Client: This site on Carnobacterium 3-dehydroquinate dehydratase mixes exposed hydrophobic side chains with charged ones. How can a nanobody cover the first without leaving the second short of polar partners?

The target sequence is MKIVIINGPNLNFLGTREPEIYGTQTLEEIESKIQKYAETQEVDCSFFQSNSEGELIDRIQQAHMDKADGIVLNPAAYTHYSYAIHDAVKSIMIPTVEVHLSAIHARESFRKESVIASACIGQISGFGPTGYLLAIHALKEVIK

The starting nanobody is EVQLVESGGGLVQAGGSLRLSCVASGINLELAEMAWYRQPPGNERDWVATIVGDIIEYADSVKGRFTVSRDNAKNTLYLQMNSLEPEDTATYYCWDDSLDIWGQGTLVTVSS

Predicted structure:
């Protein structure tokens, strides 16, 4: 089973710290945890991060060419306005789980909408980096 | 390293104005989803405003009085607060939604 983990803008700086207030894990440390979990689940993971909308779209399309079985997508700020990413996910018809570190639905709403979510099979938010592991598990259950 | 550092808080009389700053180190602020929250003494954090791309939204309680802006060259987010009321007394935080990181906060006290 081949799953692609795609991270949007600024996520290359995940886990740069500080003390007890911020998440402490770098993107590399998070990817290492995801890789270890994927190995226990017999999942072959690849990782990609870009700040460019176009590069994210290209990577989503490449998942189709690579015959990936699933996608885990954290679109970061593009969540709320990138219809182009929405269309890319929809067009390739690969099961995609949308992930957010923070709970996008739990605080005051200013229309807690993801314009990408309707192209995805589900959304996981508010569990920090654990959300990526949960998304892999969800994809395994769906793809069986 | 990524850090969010708020400043500009202080004591102000009702009807006054303050401008808060949030200096964002190590992220591309133009591509970020950023928000202001405030925590009144003894209460939970309340959402104040959000900016993502060209979209800016405000809580009803501050609409018309507060303005969010950013200066991408300085990688700094601003909250201009006008017509301040004692109910605006709180610690104000900036937040990066995508990274789920918070600043340390800056205290605003509005006296009657």
């Amino acid at each position: 089973m081949k799953i692609v983990i795609i991270n949007g803008p600024n996520l290359n700086f995940l886990g740069t710290r500080e003390p007890e207030i911020y998440g402490t894990q770098t993107l590399e440390e998070i990817e290492s945890k995801i890789q270890k979990y994927a190995e226990t689940q017999e999942v072959d993971c690849s990782f990609f991060q870009s700040n460019s909308e176009g590069e994210l779209i290209d990577r989503i399309q490449q998942a189709h060419m690579d015959k990936a079985d699933g996608i885990v997508l954290n679109p970061a700020a593009y969540t709320h306005y990138s219809y182009a990413i929405h269309d890319a996910v929809k067009s390739i018809m690969i099961p995609t789980v949308e992930v957010h570190l923070s709970a996008i639905h739990a605080r005051e709403s200013f229309r807690k909408e993801s314009v990408i979510a309707s192209a995805c099979i589900g959304q996981i938010s508010g569990f920090g980096p654990t959300g990526y592991l949960l998304a892999i598990h969800a994809l395994k259950e769906v793809i069986k | 390293e990524v850090q969010l550092v708020e400043s500009g808080g202080g004591l102000v009389q009702a009807g006054g104005s303050l401008r808060l700053s949030c200096v964002a180190s190590g992220i591309n602020l133009e591509l970020a989803e950023m928000a202001w929250y405030r925590q009144p003494p003894g209460n939970e954090r309340d959402w104040v405003a959000t900016i993502v791309g060209d979209i800016i939204e405000y809580a009803d309680s501050v609409k018309g009085r507060f303005t969010v802006s950013r200066d991408n060259a300085k990688n700094t987010l601003y909250l201009q607060m006008n017509s301040l009321e004692p109910e605006d007394t709180a610690t104000y935080y900036c937040w990066d939604d995508s990274l789920d990181i918070w600043g340390q906060g800056t205290l605003v006290t509005v006296s009657s």

Consultant: We can take that position by position. All structures and binding outcomes here are computed, not measured. Numbering runs sequentially along each chain, without an antibody scheme. Substituted residues are the binder's, and the partners they touch are the target's.

Client: Leu31 in CDR1 touches Pro9 and Asn51, and Glu57 in CDR2 touches Phe110. Does predicted binding rise after L31V/E57D?

Consultant: No, it stays about flat, so the start remains the working design. Val31 loses Asn51 while Asp57 gains a hydrogen bond to Ser109, changes that may offset each other.

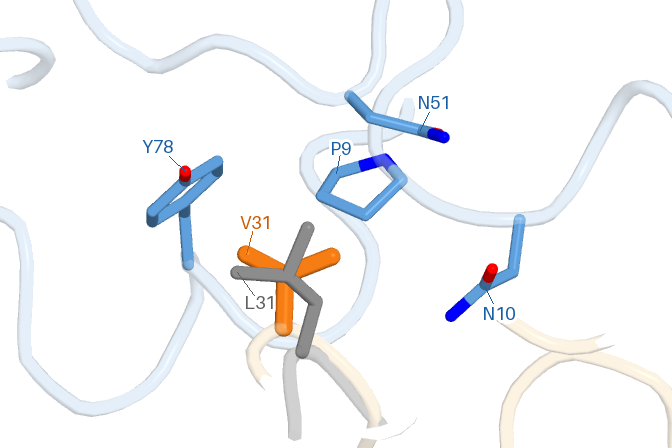
L31V near target Pro9 and Asn51, with the old side chain gray, the new orange and target residues blue. Only one of the repeated predictions is pictured each time, with dashes for its possible hydrogen bonds; some don't hold up in repeat predictions, and the text doesn't count them.

Client: In CDR3, Leu99 rests against Leu11 and Leu14, while Ile101 has no steady partner. Does L99R/I101T sacrifice binding strength?

Consultant: Yes, predicted strength is sacrificed, and no reliable pose emerges. A charge among those leucines is plausibly costly, though either substitution could be responsible.

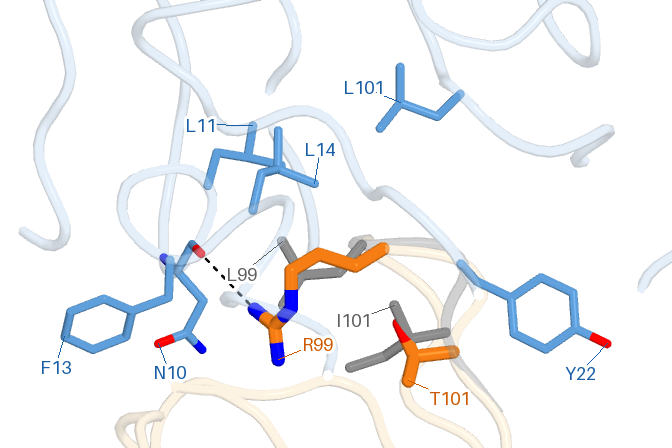
L99R/I101T near target Leu11, Phe13 and Leu14.

Client: Glu33 in CDR1 touches Ala77 and hydrogen-bonds to His80. Does E33S make the binder less effective?

Consultant: No, it is predicted to be more effective and joins the working design. Ser33 keeps only Ala77, but binder Val52 and Asp97 now reach Arg111, the latter through a salt bridge. The smaller side chain may let that arginine settle in.

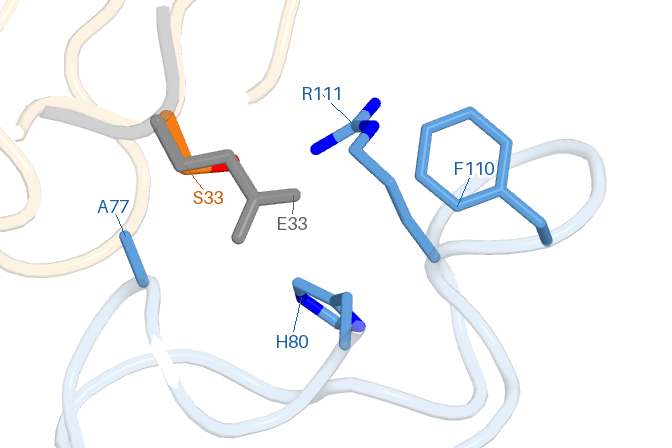
E33S beside target Ala77, His80 and Arg111.

Client: Asn28 in CDR1 bonds through its backbone to Asn10, and Glu57 now meets Ser109 and Phe110. We are choosing what to keep, so should N28D/E57D bind worse?

Consultant: No, it should bind about the same, and we leave it. Both aspartates retain those partners, presumably because the backbone bond and the acidic group survive.

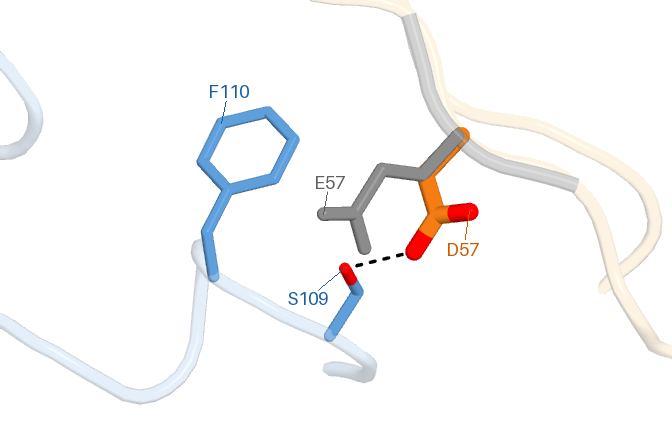
E57D beside target Ser109 and Phe110.

Client: Thr50 in CDR2 touches Phe110 and hydrogen-bonds to Arg111. Does T50N outperform the working design?

Consultant: Yes, it outperforms in the predictions, and we keep it. Asn50 holds those contacts and adds a hydrogen bond to the Glu108 backbone, probably because an amide can donate and accept through separate atoms.

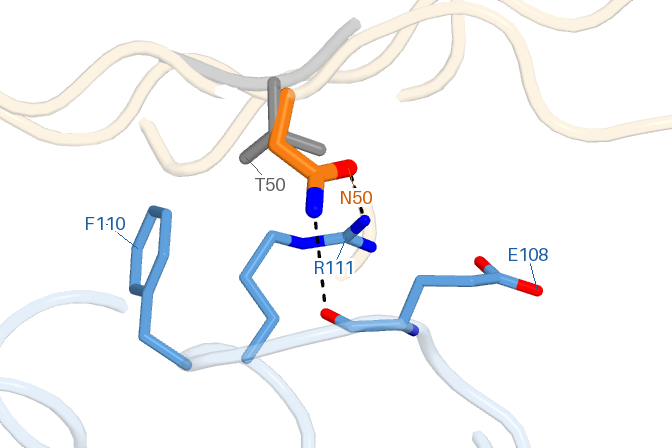
T50N with target Glu108, Phe110 and Arg111.

Client: Leu31 currently touches Asn51, and Ile55 in CDR2 touches Phe110. Does binding rise after L31M/I55Y?

Consultant: No, predicted binding falls sharply, so both are dropped. Met31 reaches Pro9 as well as Asn51, and Tyr55 still meets Phe110. These contacts don't explain the loss.

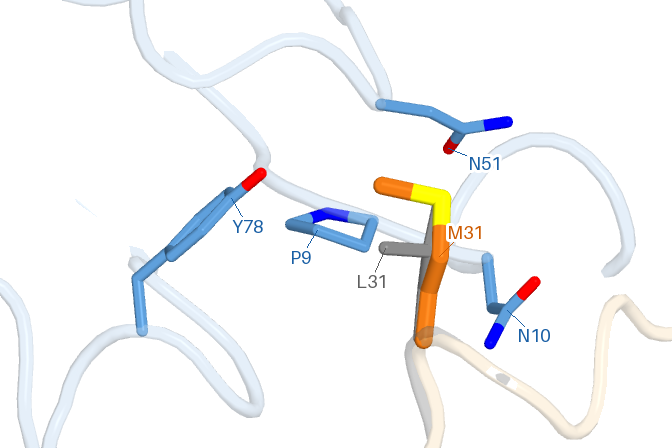
L31M near target Pro9 and Asn51.

Client: Ile27 in CDR1 lies against Asn10, and Asp100 in CDR3 against Ser102. Does I27L/D100L cost strength?

Consultant: No, modelled strength improves, and both carry forward. Leu27 keeps Asn10, Leu100 only grazes Leu101 and Ser102, and binder Leu99 gains Phe13. Shedding a charge near hydrophobic residues may help, but this round cannot apportion credit.

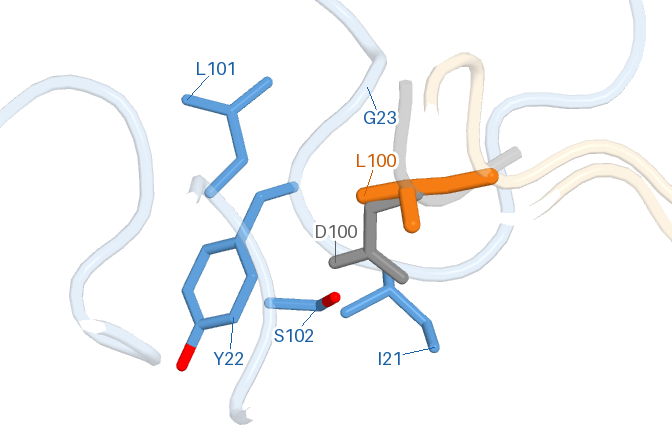
D100L near target Tyr22, Leu101 and Ser102.

Client: Asn50 engages Phe110, Arg111 and the Glu108 backbone. Is the binder less effective with the reversal N50T?

Consultant: Yes, less effective by prediction, so asparagine stays. Threonine loses the Glu108 bond, and binder Asp97 loses a salt bridge to Arg107. The amide seems to help organize this loop.

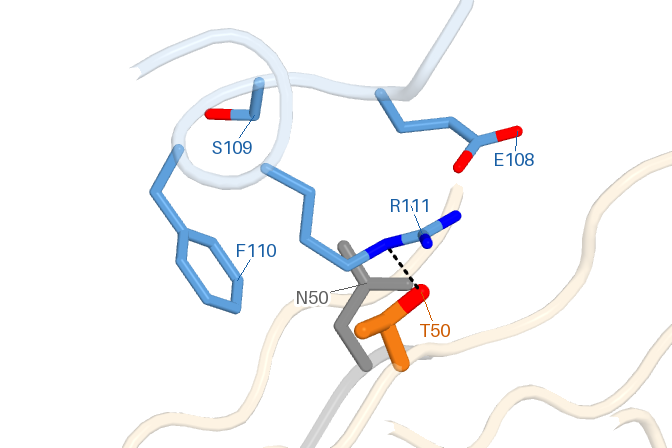
N50T beside target Glu108, Phe110 and Arg111.

Client: Asp97 in CDR3 forms salt bridges with Arg107 and Arg111. Should D97E bind worse than the working design?

Consultant: Yes, it should bind worse, and we discard it. Glu97 keeps both bridges and adds a hydrogen bond to His80, but binder Tyr37 and Val52 lose Arg111. The extra length probably disturbs the surrounding fit.

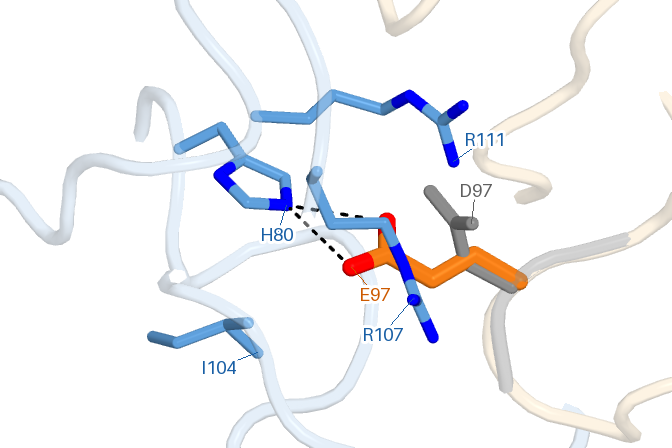
D97E among target His80, Arg107 and Arg111.

Client: Asn28 offers just its backbone bond to Asn10. Does N28I outperform what we have?

Consultant: Yes, it is predicted to, and it enters the working design. Ile28 preserves that bond and adds packing against Phe13 and Asn51, so a hydrophobic side chain apparently covers surface that asparagine leaves unused.

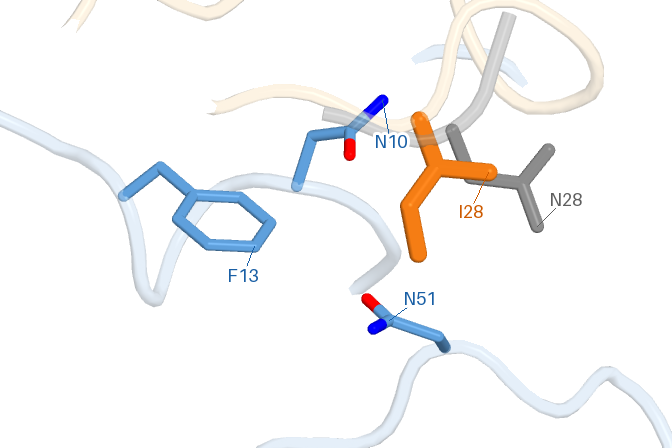
N28I with target Asn10, Phe13 and Asn51.

Client: Leu100 only brushes Leu101 and Ser102. Does binding rise on going back with L100D?

Consultant: No, computed binding falls steeply, so leucine stays. Asp100 touches Ser102, while binder Val52 loses His80 and Arg111. Leucine matters more than its light contact suggests, perhaps because a carboxylate here gives up water without gaining a charged partner.

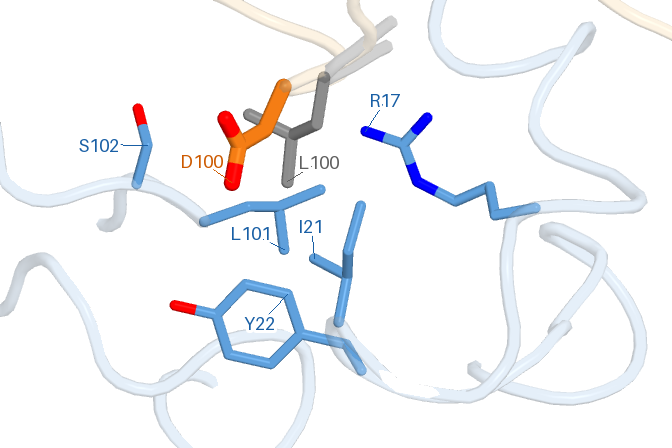
L100D near target Tyr22, Leu101 and Ser102.

Client: Leu27 makes only glancing contact with Asn10 and Phe13. Does L27I sacrifice strength?

Consultant: Yes, predicted strength drops, and we retain leucine. Ile27 does rest on Phe13, so contacts give no explanation; branching closer to the backbone may suit CDR1 less well.

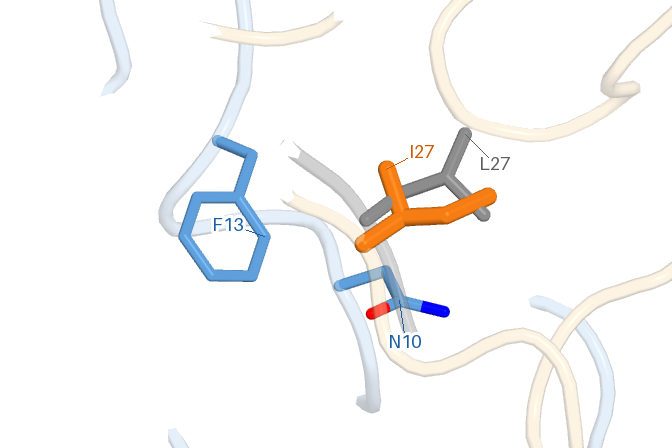
L27I beside target Asn10 and Phe13.

Client: Ser98 in CDR3 skims several residues, including Ala76 and Ala77. Does S98D render the binder less effective?

Consultant: No, it is modelled as more effective, and we adopt it. Asp98 settles against Ala76 and hydrogen-bonds to the Ala77 backbone, while binder Leu99 gains Asn10. Backbone NH groups at the start of a helix often welcome a carboxylate, which may be the reason.

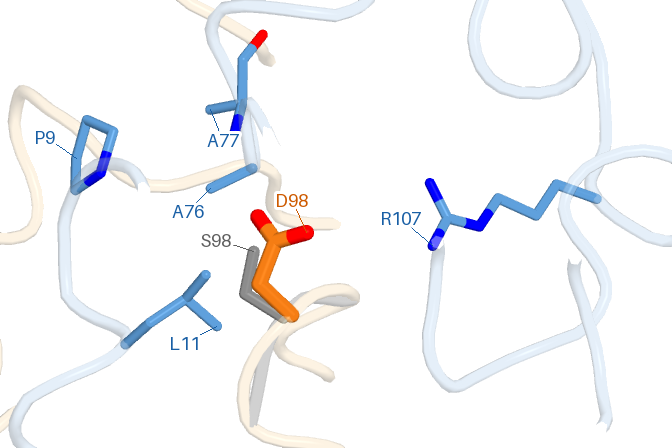
S98D near target Ala76, Ala77 and Arg107.

Client: Leu27 still grazes Asn10 and Phe13, and Asp97 pairs with both arginines. Should L27F/D97G bind worse?

Consultant: Yes, it should, and neither is kept. Phe27 packs against both its neighbours, but Gly97 offers only a backbone bond to Arg107. The lost salt bridges are the likely cause, though the substitutions aren't separated.

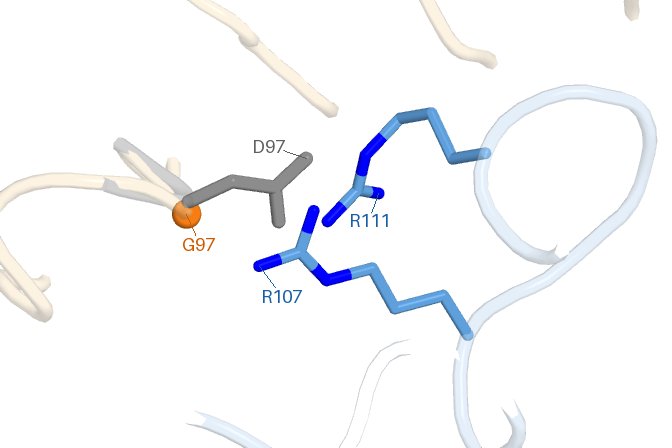
D97G beside target Arg107 and Arg111.

Client: Asn50 now rests on Phe110 and Arg111, and Ile55 on Phe110. Does N50W/I55M outperform the working design?

Consultant: No, they are predicted to perform alike, so nothing changes. Trp50 adds His80, while Met55 leaves Phe110 and binder Tyr37 loses Glu108. Gains and losses may cancel.

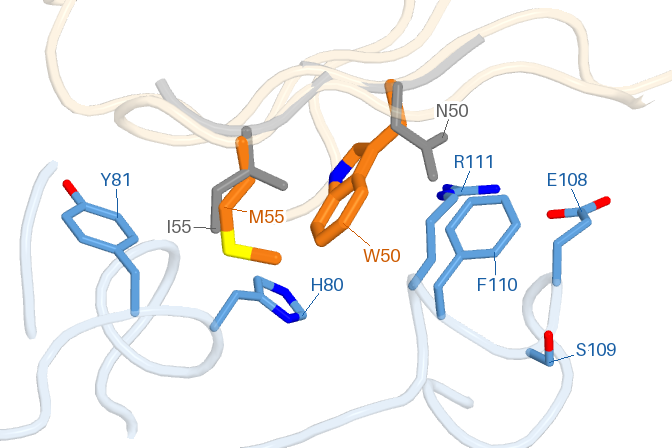
N50W/I55M near target His80, Phe110 and Arg111.

Client: Glu57 lies against Ser109 and Phe110. Does binding rise after E57L?

Consultant: No, predicted binding falls a long way, and glutamate stays. Leu57 touches the same residues, but binder Tyr37 loses its hydrogen bonds to Glu108 and Arg111. Since aspartate is tolerated in the earlier pairs, this position seems to favor an acid.

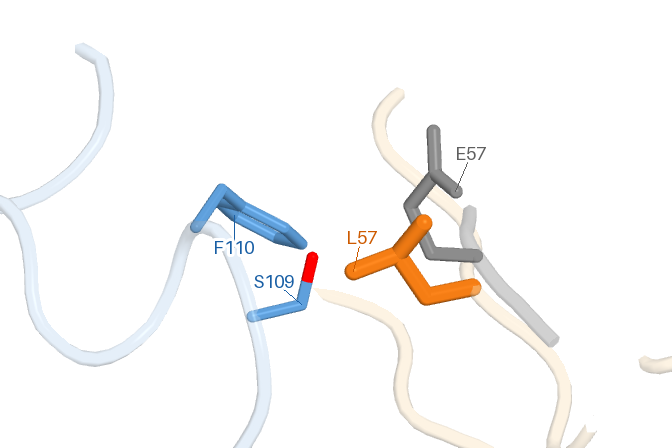
E57L beside target Ser109 and Phe110.

Client: Ser33 sits against Ala77. Does S33G give up strength?

Consultant: Yes, a great deal in the predictions, so serine stays. Gly33 hardly reaches Ala77 or Arg111. Glutamate may be too large here, whereas glycine probably leaves a gap or loosens the backbone.

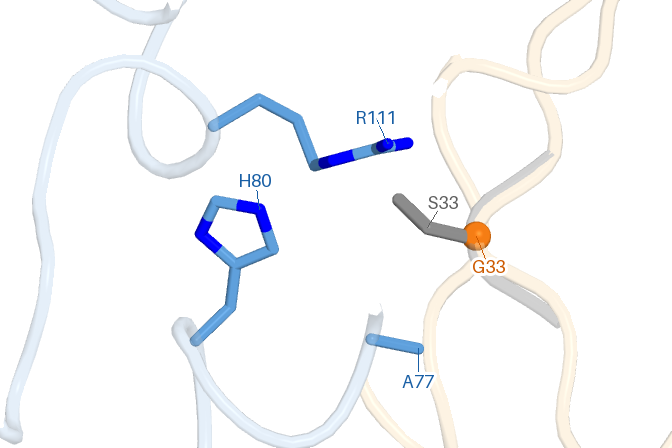
S33G near target Ala77, His80 and Arg111.

Client: Which design is best overall?

Consultant: The one carrying I27L/N28I/E33S/T50N/S98D/D100L. It is predicted to bind far better than the start, with a confidently modelled interface.

Its sequence is EVQLVESGGGLVQAGGSLRLSCVASGLILELASMAWYRQPPGNERDWVANIVGDIIEYADSVKGRFTVSRDNAKNTLYLQMNSLEPEDTATYYCWDDDLLIWGQGTLVTVSS

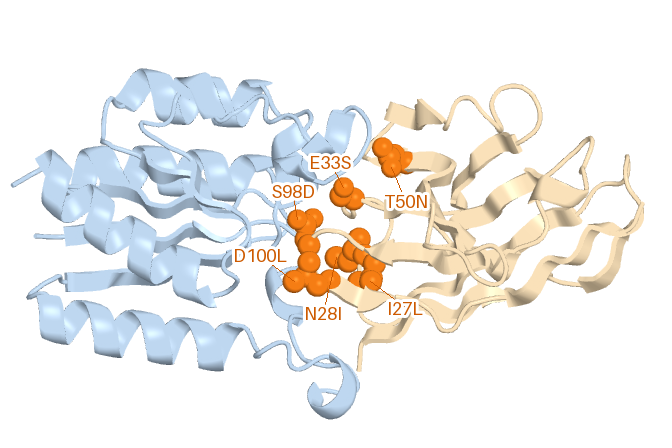
The final complex, target pale blue and binder pale orange, with side chains that differ from the start as orange spheres.

Client: So what does this target want from a binder?

Consultant: Along the target's Asn10, Phe13, Leu14 and Leu101, the predictions favor hydrophobic binder residues: Leu27, Ile28, Leu100 and probably Leu99. They favor short acids in CDR3, with Asp97 bridging target Arg107 and Arg111, and Asp98 meeting the target's Ala77 backbone. Binder position 33 needs something small, like serine. Around the target loop bearing Phe110, binder Tyr37 and Val52 supply contacts, asparagine beats threonine at 50, and an acid suits 57.

The predictions argue against lengthening Asp97, glycine or glutamate at 33, leucine at 57, isoleucine at 27 and aspartate at 100. Arginine at 99, glycine at 97, methionine at 31 and tyrosine at 55 are suspect, but appear only in paired substitutions.